Recognition of a DUF2789 domain by a nanobody

A surface that mixes hydrocarbon with charge poses a double problem: a binder must cover the nonpolar patches without stranding charged groups away from water. This site on a bacterial DUF2789 domain-containing protein was such a surface, formed by helices and their adjoining loops.

Target sequence: MDAPVHSTAQLFAQLGLPSDPGSIYRFIDQHRPLPDCVKLSEAPFWTPSQAAFLREGLQADADWAPIIDALNAALHETSDQPALSSPCEM

Starting nanobody: EVQLVESGGGLVQPGGSLTLSCAASGFTSRIYLMAWYRQAPGKKRELVAGILRPGLAAYMDSVKGRFTISRDNAKNSVYLQMNSLRAEDTAVYYCAASLISDPERHYWGQGTLVTVSS

A model of the two together, with the target as the first chain:
Amino acid sequence: MDAPVHSTAQLFAQLGLPSDPGSIYRFIDQHRPLPDCVKLSEAPFWTPSQAAFLREGLQADADWAPIIDALNAALHETSDQPALSSPCEM
Amino acid sequence: EVQLVESGGGLVQPGGSLTLSCAASGFTSRIYLMAWYRQAPGKKRELVAGILRPGLAAYMDSVKGRFTISRDNAKNSVYLQMNSLRAEDTAVYYCAASLISDPERHYWGQGTLVTVSS
Repeated sequence: MDAPVHSTAQLFAQLGLPSDPGSIYRFIDQHRPLPDCVKLSEAPFWTPSQAAFLREGLQADADWAPIIDALNAALHETSDQPALSSPCEM
Repeated sequence: EVQLVESGGGLVQPGGSLTLSCAASGFTSRIYLMAWYRQAPGKKRELVAGILRPGLAAYMDSVKGRFTISRDNAKNSVYLQMNSLRAEDTAVYYCAASLISDPERHYWGQGTLVTVSS
């Protein structure tokens, strides 16, 4: 039953990505961590249409907000390495 | 030495429900992924559902809408609510976890048997 809340798999399918759990976690592990100053929609690995969906989905359809927020947090999660505020001003 | 302790398995009739629980201890860094896998006799172990620290959950197709994974980060525990159980859900269910310091290394529980039979 997926009617009341969007799912992570639905988000990945909407983005045109493999949506099985293994593929989802591999994708996140491959691209994390994003630097703190890089917003989810600004990450370099999105196509323009994917980036637009992530920006506008939060604004246009609140039902996506919990899923997009969780993806953003997962992609920004670090391994507790000190050091790299590389290309960003913090 | 990460240790995972599962509970909640048992025998249920088709259409029934079970809740699996798993508690993790002994970790040296934050737990990244907590997940449930299952393995039926003669089949490969398969990822049923997983959940990341921020609450990002994903499910295999055959359990969508029937199973719900949840996580209590304060207790380092993961739960699998299984509803509308079918004979094909019969398997040994394994709790798995990975640490943020090495996400590809999985730690495994001993497994808990779920049997769905009339």

All structures and outcomes were computed rather than measured, with each effect judged by comparing predicted interfaces. Numbering ran sequentially along each chain, not by an antibody scheme. Each step mutated the current lead, the best binder design so far, which was replaced only where stated.

1. Y32W enlarged a CDR1 aromatic that rested against target R32. There was reason to expect stronger binding, and the variant became the current lead. The tryptophan kept that contact, reached target A74 and E77, and hydrogen-bonded to target D29. Its broader ring and NH donor probably suited this partly polar patch.

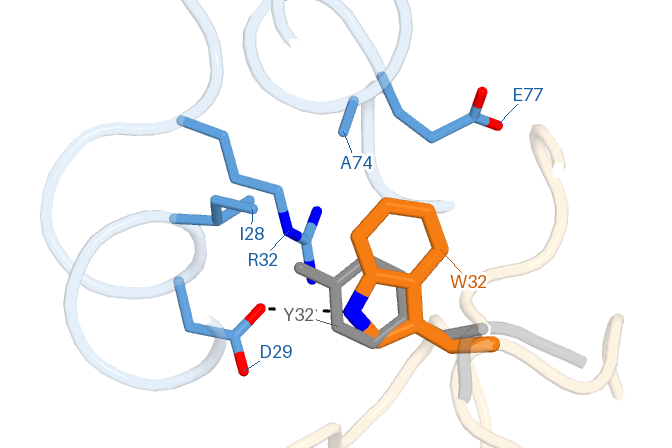
Y32W is shown with the old side chain gray, the new one orange, and target I28, D29, R32, A74 and E77 blue. In every panel, a dashed line is a polar contact in that particular model; only those that persist from model to model count as bonds in the text.

2. L56I and A58N altered CDR2, where L56 lay against target T8, I28, A70 and L71, and A58 against target P21 and Y25. Predicted binding went down relative to the current lead. Although N58 reached target I24, I56 lost target I28 and binder A57 lost its backbone hydrogen bond to target T8, suggesting a poorly seated loop.

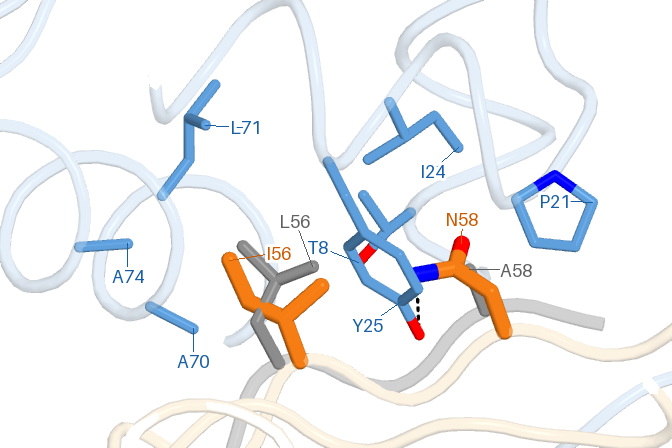
L56I and A58N are shown with target T8, P21, I24, Y25, A70 and L71.

3. S29G removed a CDR1 side chain that only grazed target D80. In the model, the variant performed on par with the current lead and was not kept. Glycine made equally scant contact, and gains at binder R30 and I100 brought no evident benefit.

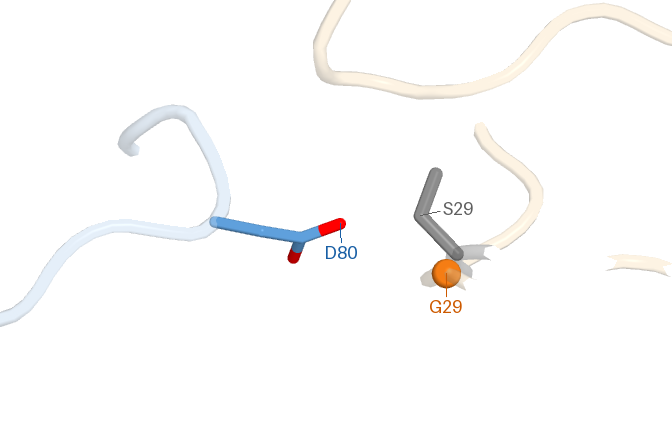
S29G is shown beside target D80.

4. R53Y, A58L and P103H came together. In CDR2, R53 had no consistent partner and A58 met target P21 and Y25; in CDR3, P103 touched target D29. The computed verdict was severe impairment. No reliable binding arrangement emerged, so contacts could not explain the loss.

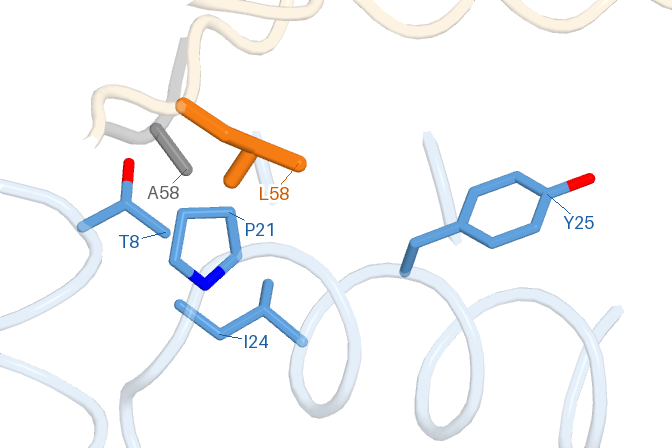
A58L is shown with target T8, P21, I24 and Y25.

5. S29I and L33S changed CDR1, where S29 skimmed target D80 and L33 leaned on target Y25. With both made, the nanobody was expected to bind far worse. It could not be placed with confidence; losing nonpolar cover for the tyrosine was one possible cause.

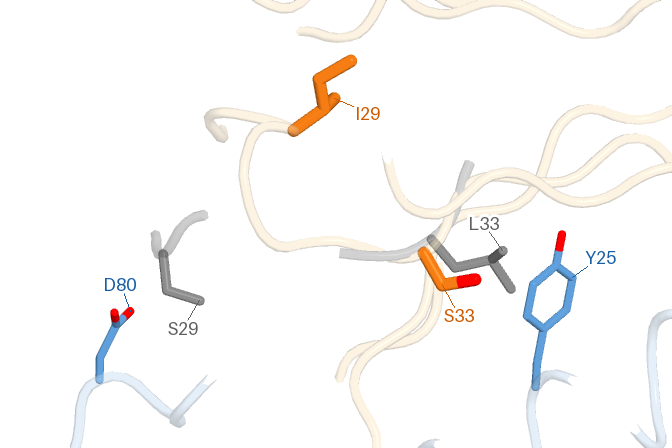
S29I and L33S are overlaid on the earlier design's pose, near target Y25 and D80.

6. G50W, P54M and Y59F remodelled CDR2. The G50 backbone had hydrogen-bonded to target Y25, P54 had covered target A73 and A74, and Y59 had brushed target P21. The mutations rendered the nanobody a more potent binder in prediction, and all were carried forward. W50 lay across target P21, I24 and Y25 and hydrogen-bonded to the backbone of that proline, while M54 and F59 kept the old contacts. The added burial may have helped, but no mutation was isolated.

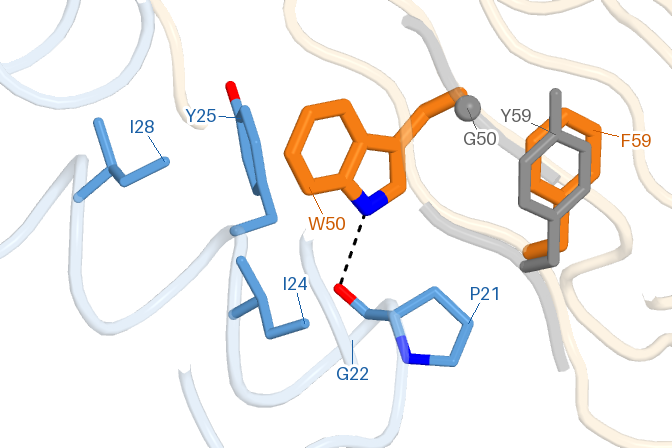
G50W and Y59F are shown with target P21, G22, I24, Y25 and I28.

7. W50G, M54A and I100R replaced the tryptophan on target P21, I24 and Y25, the methionine on target A73 and A74, and a CDR3 isoleucine on target S79. There was reason to expect much weaker binding. No dependable complex resulted, perhaps because nonpolar surface was removed just as a charge was added.

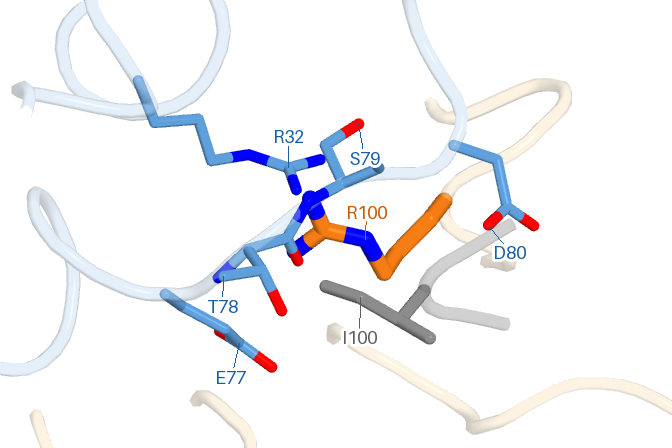
I100R is shown with target R32, E77, T78, S79 and D80.

8. L56K replaced the leucine nestled against target T8, A70 and L71. Predicted binding fell far below that of the current lead. The variant's position was uncertain, but this largely nonpolar patch probably could not repay the cost of stripping water from a charged amine.

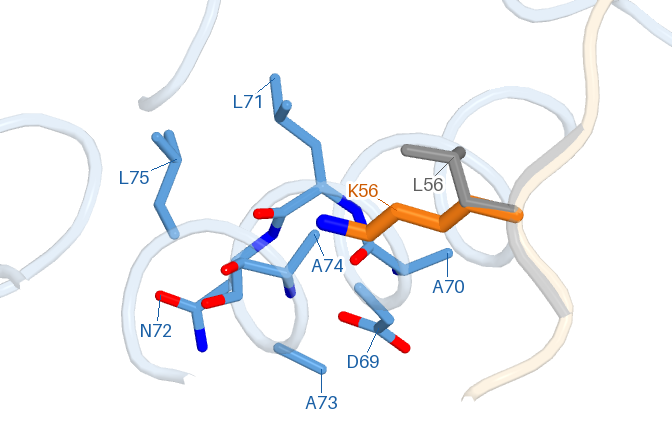
L56K is overlaid on the earlier design's pose, beside target residues D69 to L75.

9. R53L, L56G and F59G altered CDR2. R53 had formed a salt bridge with target E77, L56 had met target T8, A70 and L71, and F59 had grazed target P21. The modelled variant performed far worse than the current lead. No trustworthy structure emerged, though losing the leucine or the ion pair, or loosening the loop with glycines, could each have contributed.

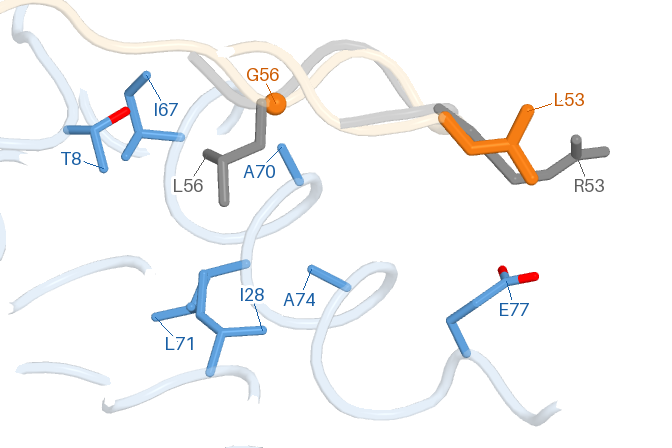
R53L and L56G are overlaid on the earlier design's pose, near target T8, A70, L71 and E77.

10. A57T, A58W and P103H came together. The A57 and P103 backbones had hydrogen-bonded to target T8 and Y25 respectively, and A58 had touched target P21. The predicted verdict was impairment. H103 added hydrogen bonds to target D29 and R32, but binder W50 lost its hydrogen bond to target P21 and its packing against target Y25. The two tryptophans may have competed for space.

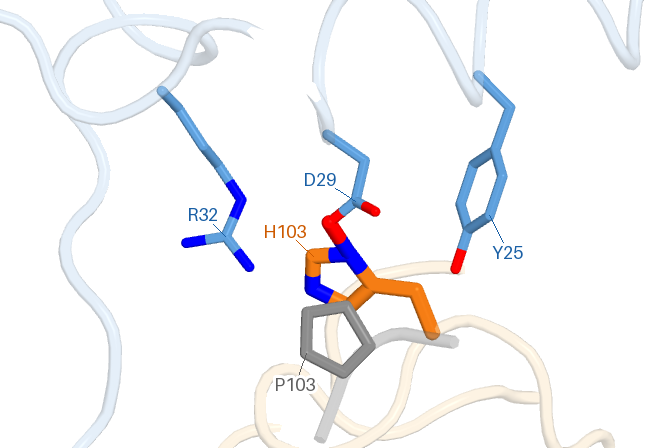
P103H is shown with target Y25, D29 and R32.

11. W50G and I100R replaced the ring covering target P21, I24 and Y25 and the isoleucine touching target S79. With both made, the nanobody was expected to bind worse. Binder G50, I51 and A58 formed backbone hydrogen bonds to target Y25. R100 paired with target E77 but also approached the positive target R32, so repulsion, lost packing or both may have outweighed the gains.

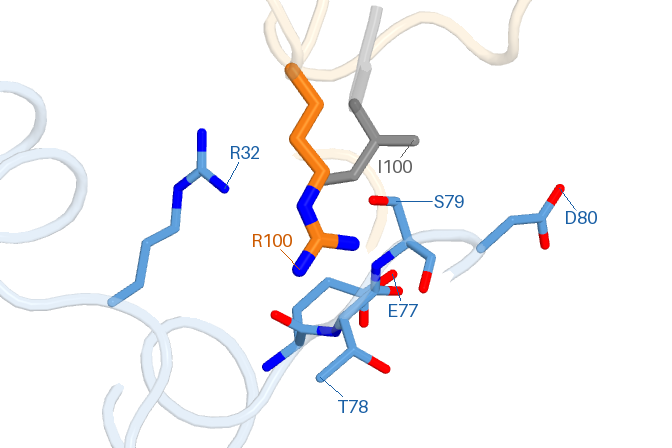
I100R is shown among target R32, E77, T78 and S79.

12. F59Y restored a hydroxyl to a ring that scarcely reached target P21. It rendered the nanobody neither more nor less potent in predicted binding, and F59 stayed. The tyrosine was equally peripheral, suggesting that Y59F had contributed little in step 6.

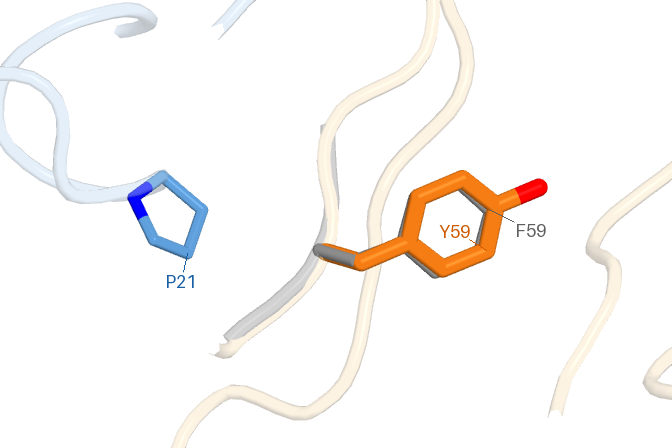
F59Y is shown beside target P21.

13. M54A and I100R changed the residues lying on target A73 and A74 and on target S79, respectively. There was reason to expect weaker binding. A54 retained only target A73, and R100 again sat near target R32, now without a salt bridge. The arginine was a suspect shared with steps 7 and 11, although never tested alone.

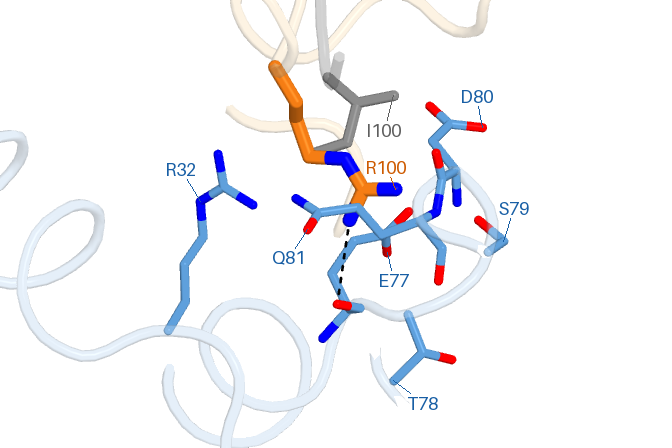
I100R is shown with target R32 and target residues E77 to Q81.

14. W50V and A58M altered two residues that shared target P21, with W50 also covering target I24 and Y25. Computed binding dropped steeply against the current lead. V50 touched only target Y25, M58 spread to target T8 and I24, and binder W32, L52 and P103 lost contacts with target Y25. The redistributed bulk probably disturbed the fit around that tyrosine.

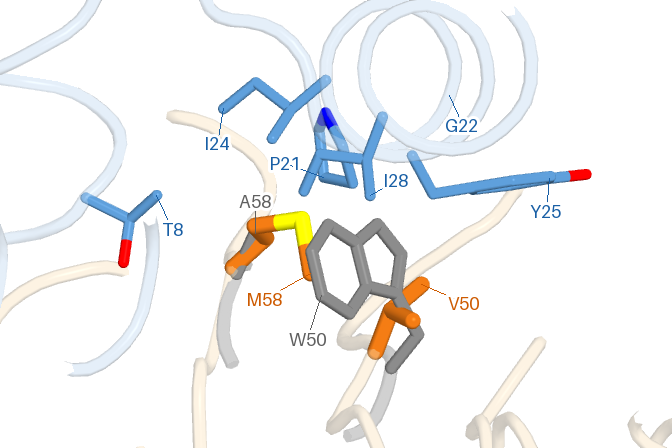
W50V and A58M are shown with target T8, P21, I24 and Y25.

15. W50G and A57P removed the ring from target P21, I24 and Y25 and replaced an alanine whose backbone bonded to target T8. In the model, the variant performed better than the current lead and succeeded it. P57 kept its hydrogen bond, while the backbones of binder G50, I51, L56 and A58 engaged target Y25 in place of binder P103. Proline may have stiffened the loop while glycine let it approach closely.

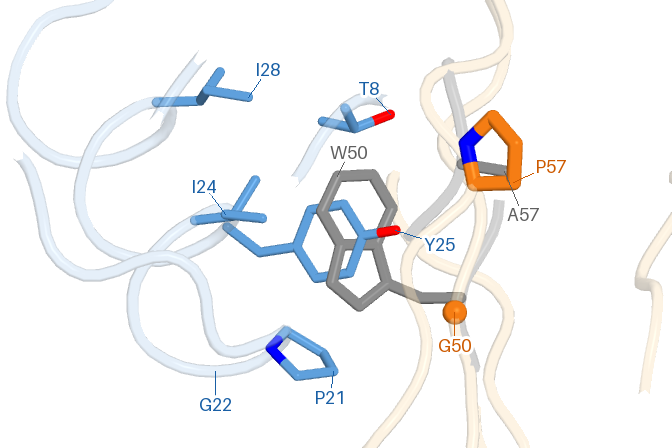
W50G and A57P are shown with target T8, P21, I24 and Y25.

16. M54P and I100A shortened two side chains: M54 had touched target A73, A74 and E77, and I100 had touched target R32, E77 and S79. The predicted verdict was improvement, and both were kept. P54 still covered the two target alanines, while A100 retained only a backbone hydrogen bond to target R32. The diminished contacts did not explain the gain.

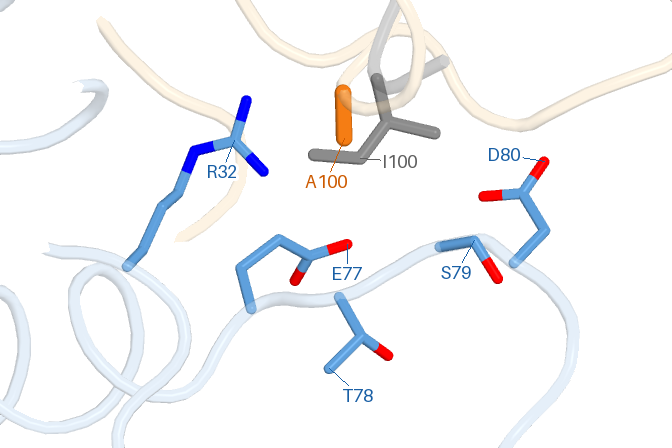
I100A is shown with target R32, E77, T78 and S79.

17. L33E and A58M changed two residues flanking target Y25, with A58 also touching target P21. With both made, the nanobody was expected to bind far worse. E33 still met the tyrosine and M58 reached target T8 and I24, but binder positions 56 and 58 lost their backbone hydrogen bonds to target Y25. Charge against the ring and crowding of the loop were both plausible causes.

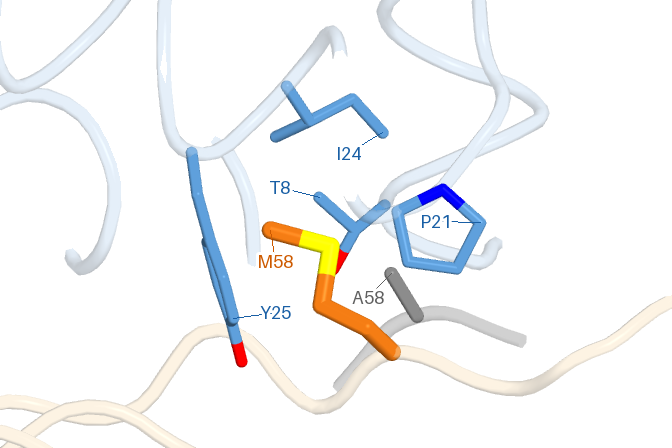
A58M is shown with target T8, P21, I24 and Y25.

18. R30D, P54A and F59Y replaced a CDR1 arginine paired with target E77, the proline on target A73 and A74, and the ring skimming target P21. They rendered the nanobody far less potent in predicted binding. A54 and Y59 kept the old contacts, but D30 found no steady partner, and binder W32 slipped off target A74 and E77. Charge reversal beside an acidic loop was the likeliest cause, though not isolated.

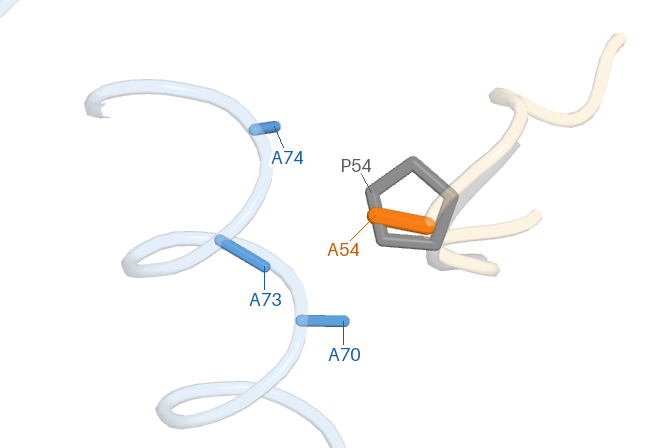
P54A is shown with target A70, A73 and A74.

The best design overall came from step 16. It differed from the start by Y32W, A57P, Y59F and I100A, and was predicted to bind far better, through a confidently modelled interface.

Final nanobody: EVQLVESGGGLVQPGGSLTLSCAASGFTSRIWLMAWYRQAPGKKRELVAGILRPGLPAFMDSVKGRFTISRDNAKNSVYLQMNSLRAEDTAVYYCAASLASDPERHYWGQGTLVTVSS

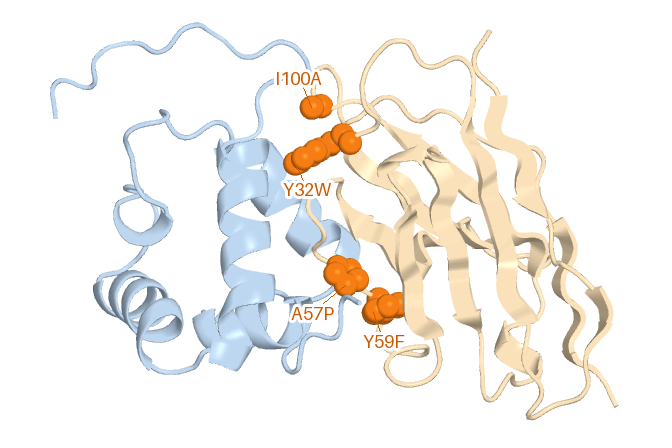
The final complex is shown with the target pale blue, the binder pale orange, and side chains that differ from the start as orange spheres.

The predictions favored a compact CDR2 whose backbone hydrogen-bonded to target Y25 and T8, with glycine at binder position 50 alongside proline at 57 and alanine at 58. Tryptophan at 50 also served in an earlier setting. Nonpolar binder residues covered the helices: L33 and L52 on target Y25, framework L47 on target P21, P54 on target A73 and A74, and L56 on target T8, A70 and L71. At the charged edge, the models preferred binder W32 between target D29, R32 and E77, and retained binder arginines 30 and 53 against target E77. Alanine sufficed at binder position 100, while S29G and F59Y made little difference.

The clearest thing to avoid was lysine at binder position 56. On the less certain evidence of combined mutations, the predictions also disfavored other replacements of L56, larger residues at 58, polar residues at 33, an acid at 30 and arginine at 100.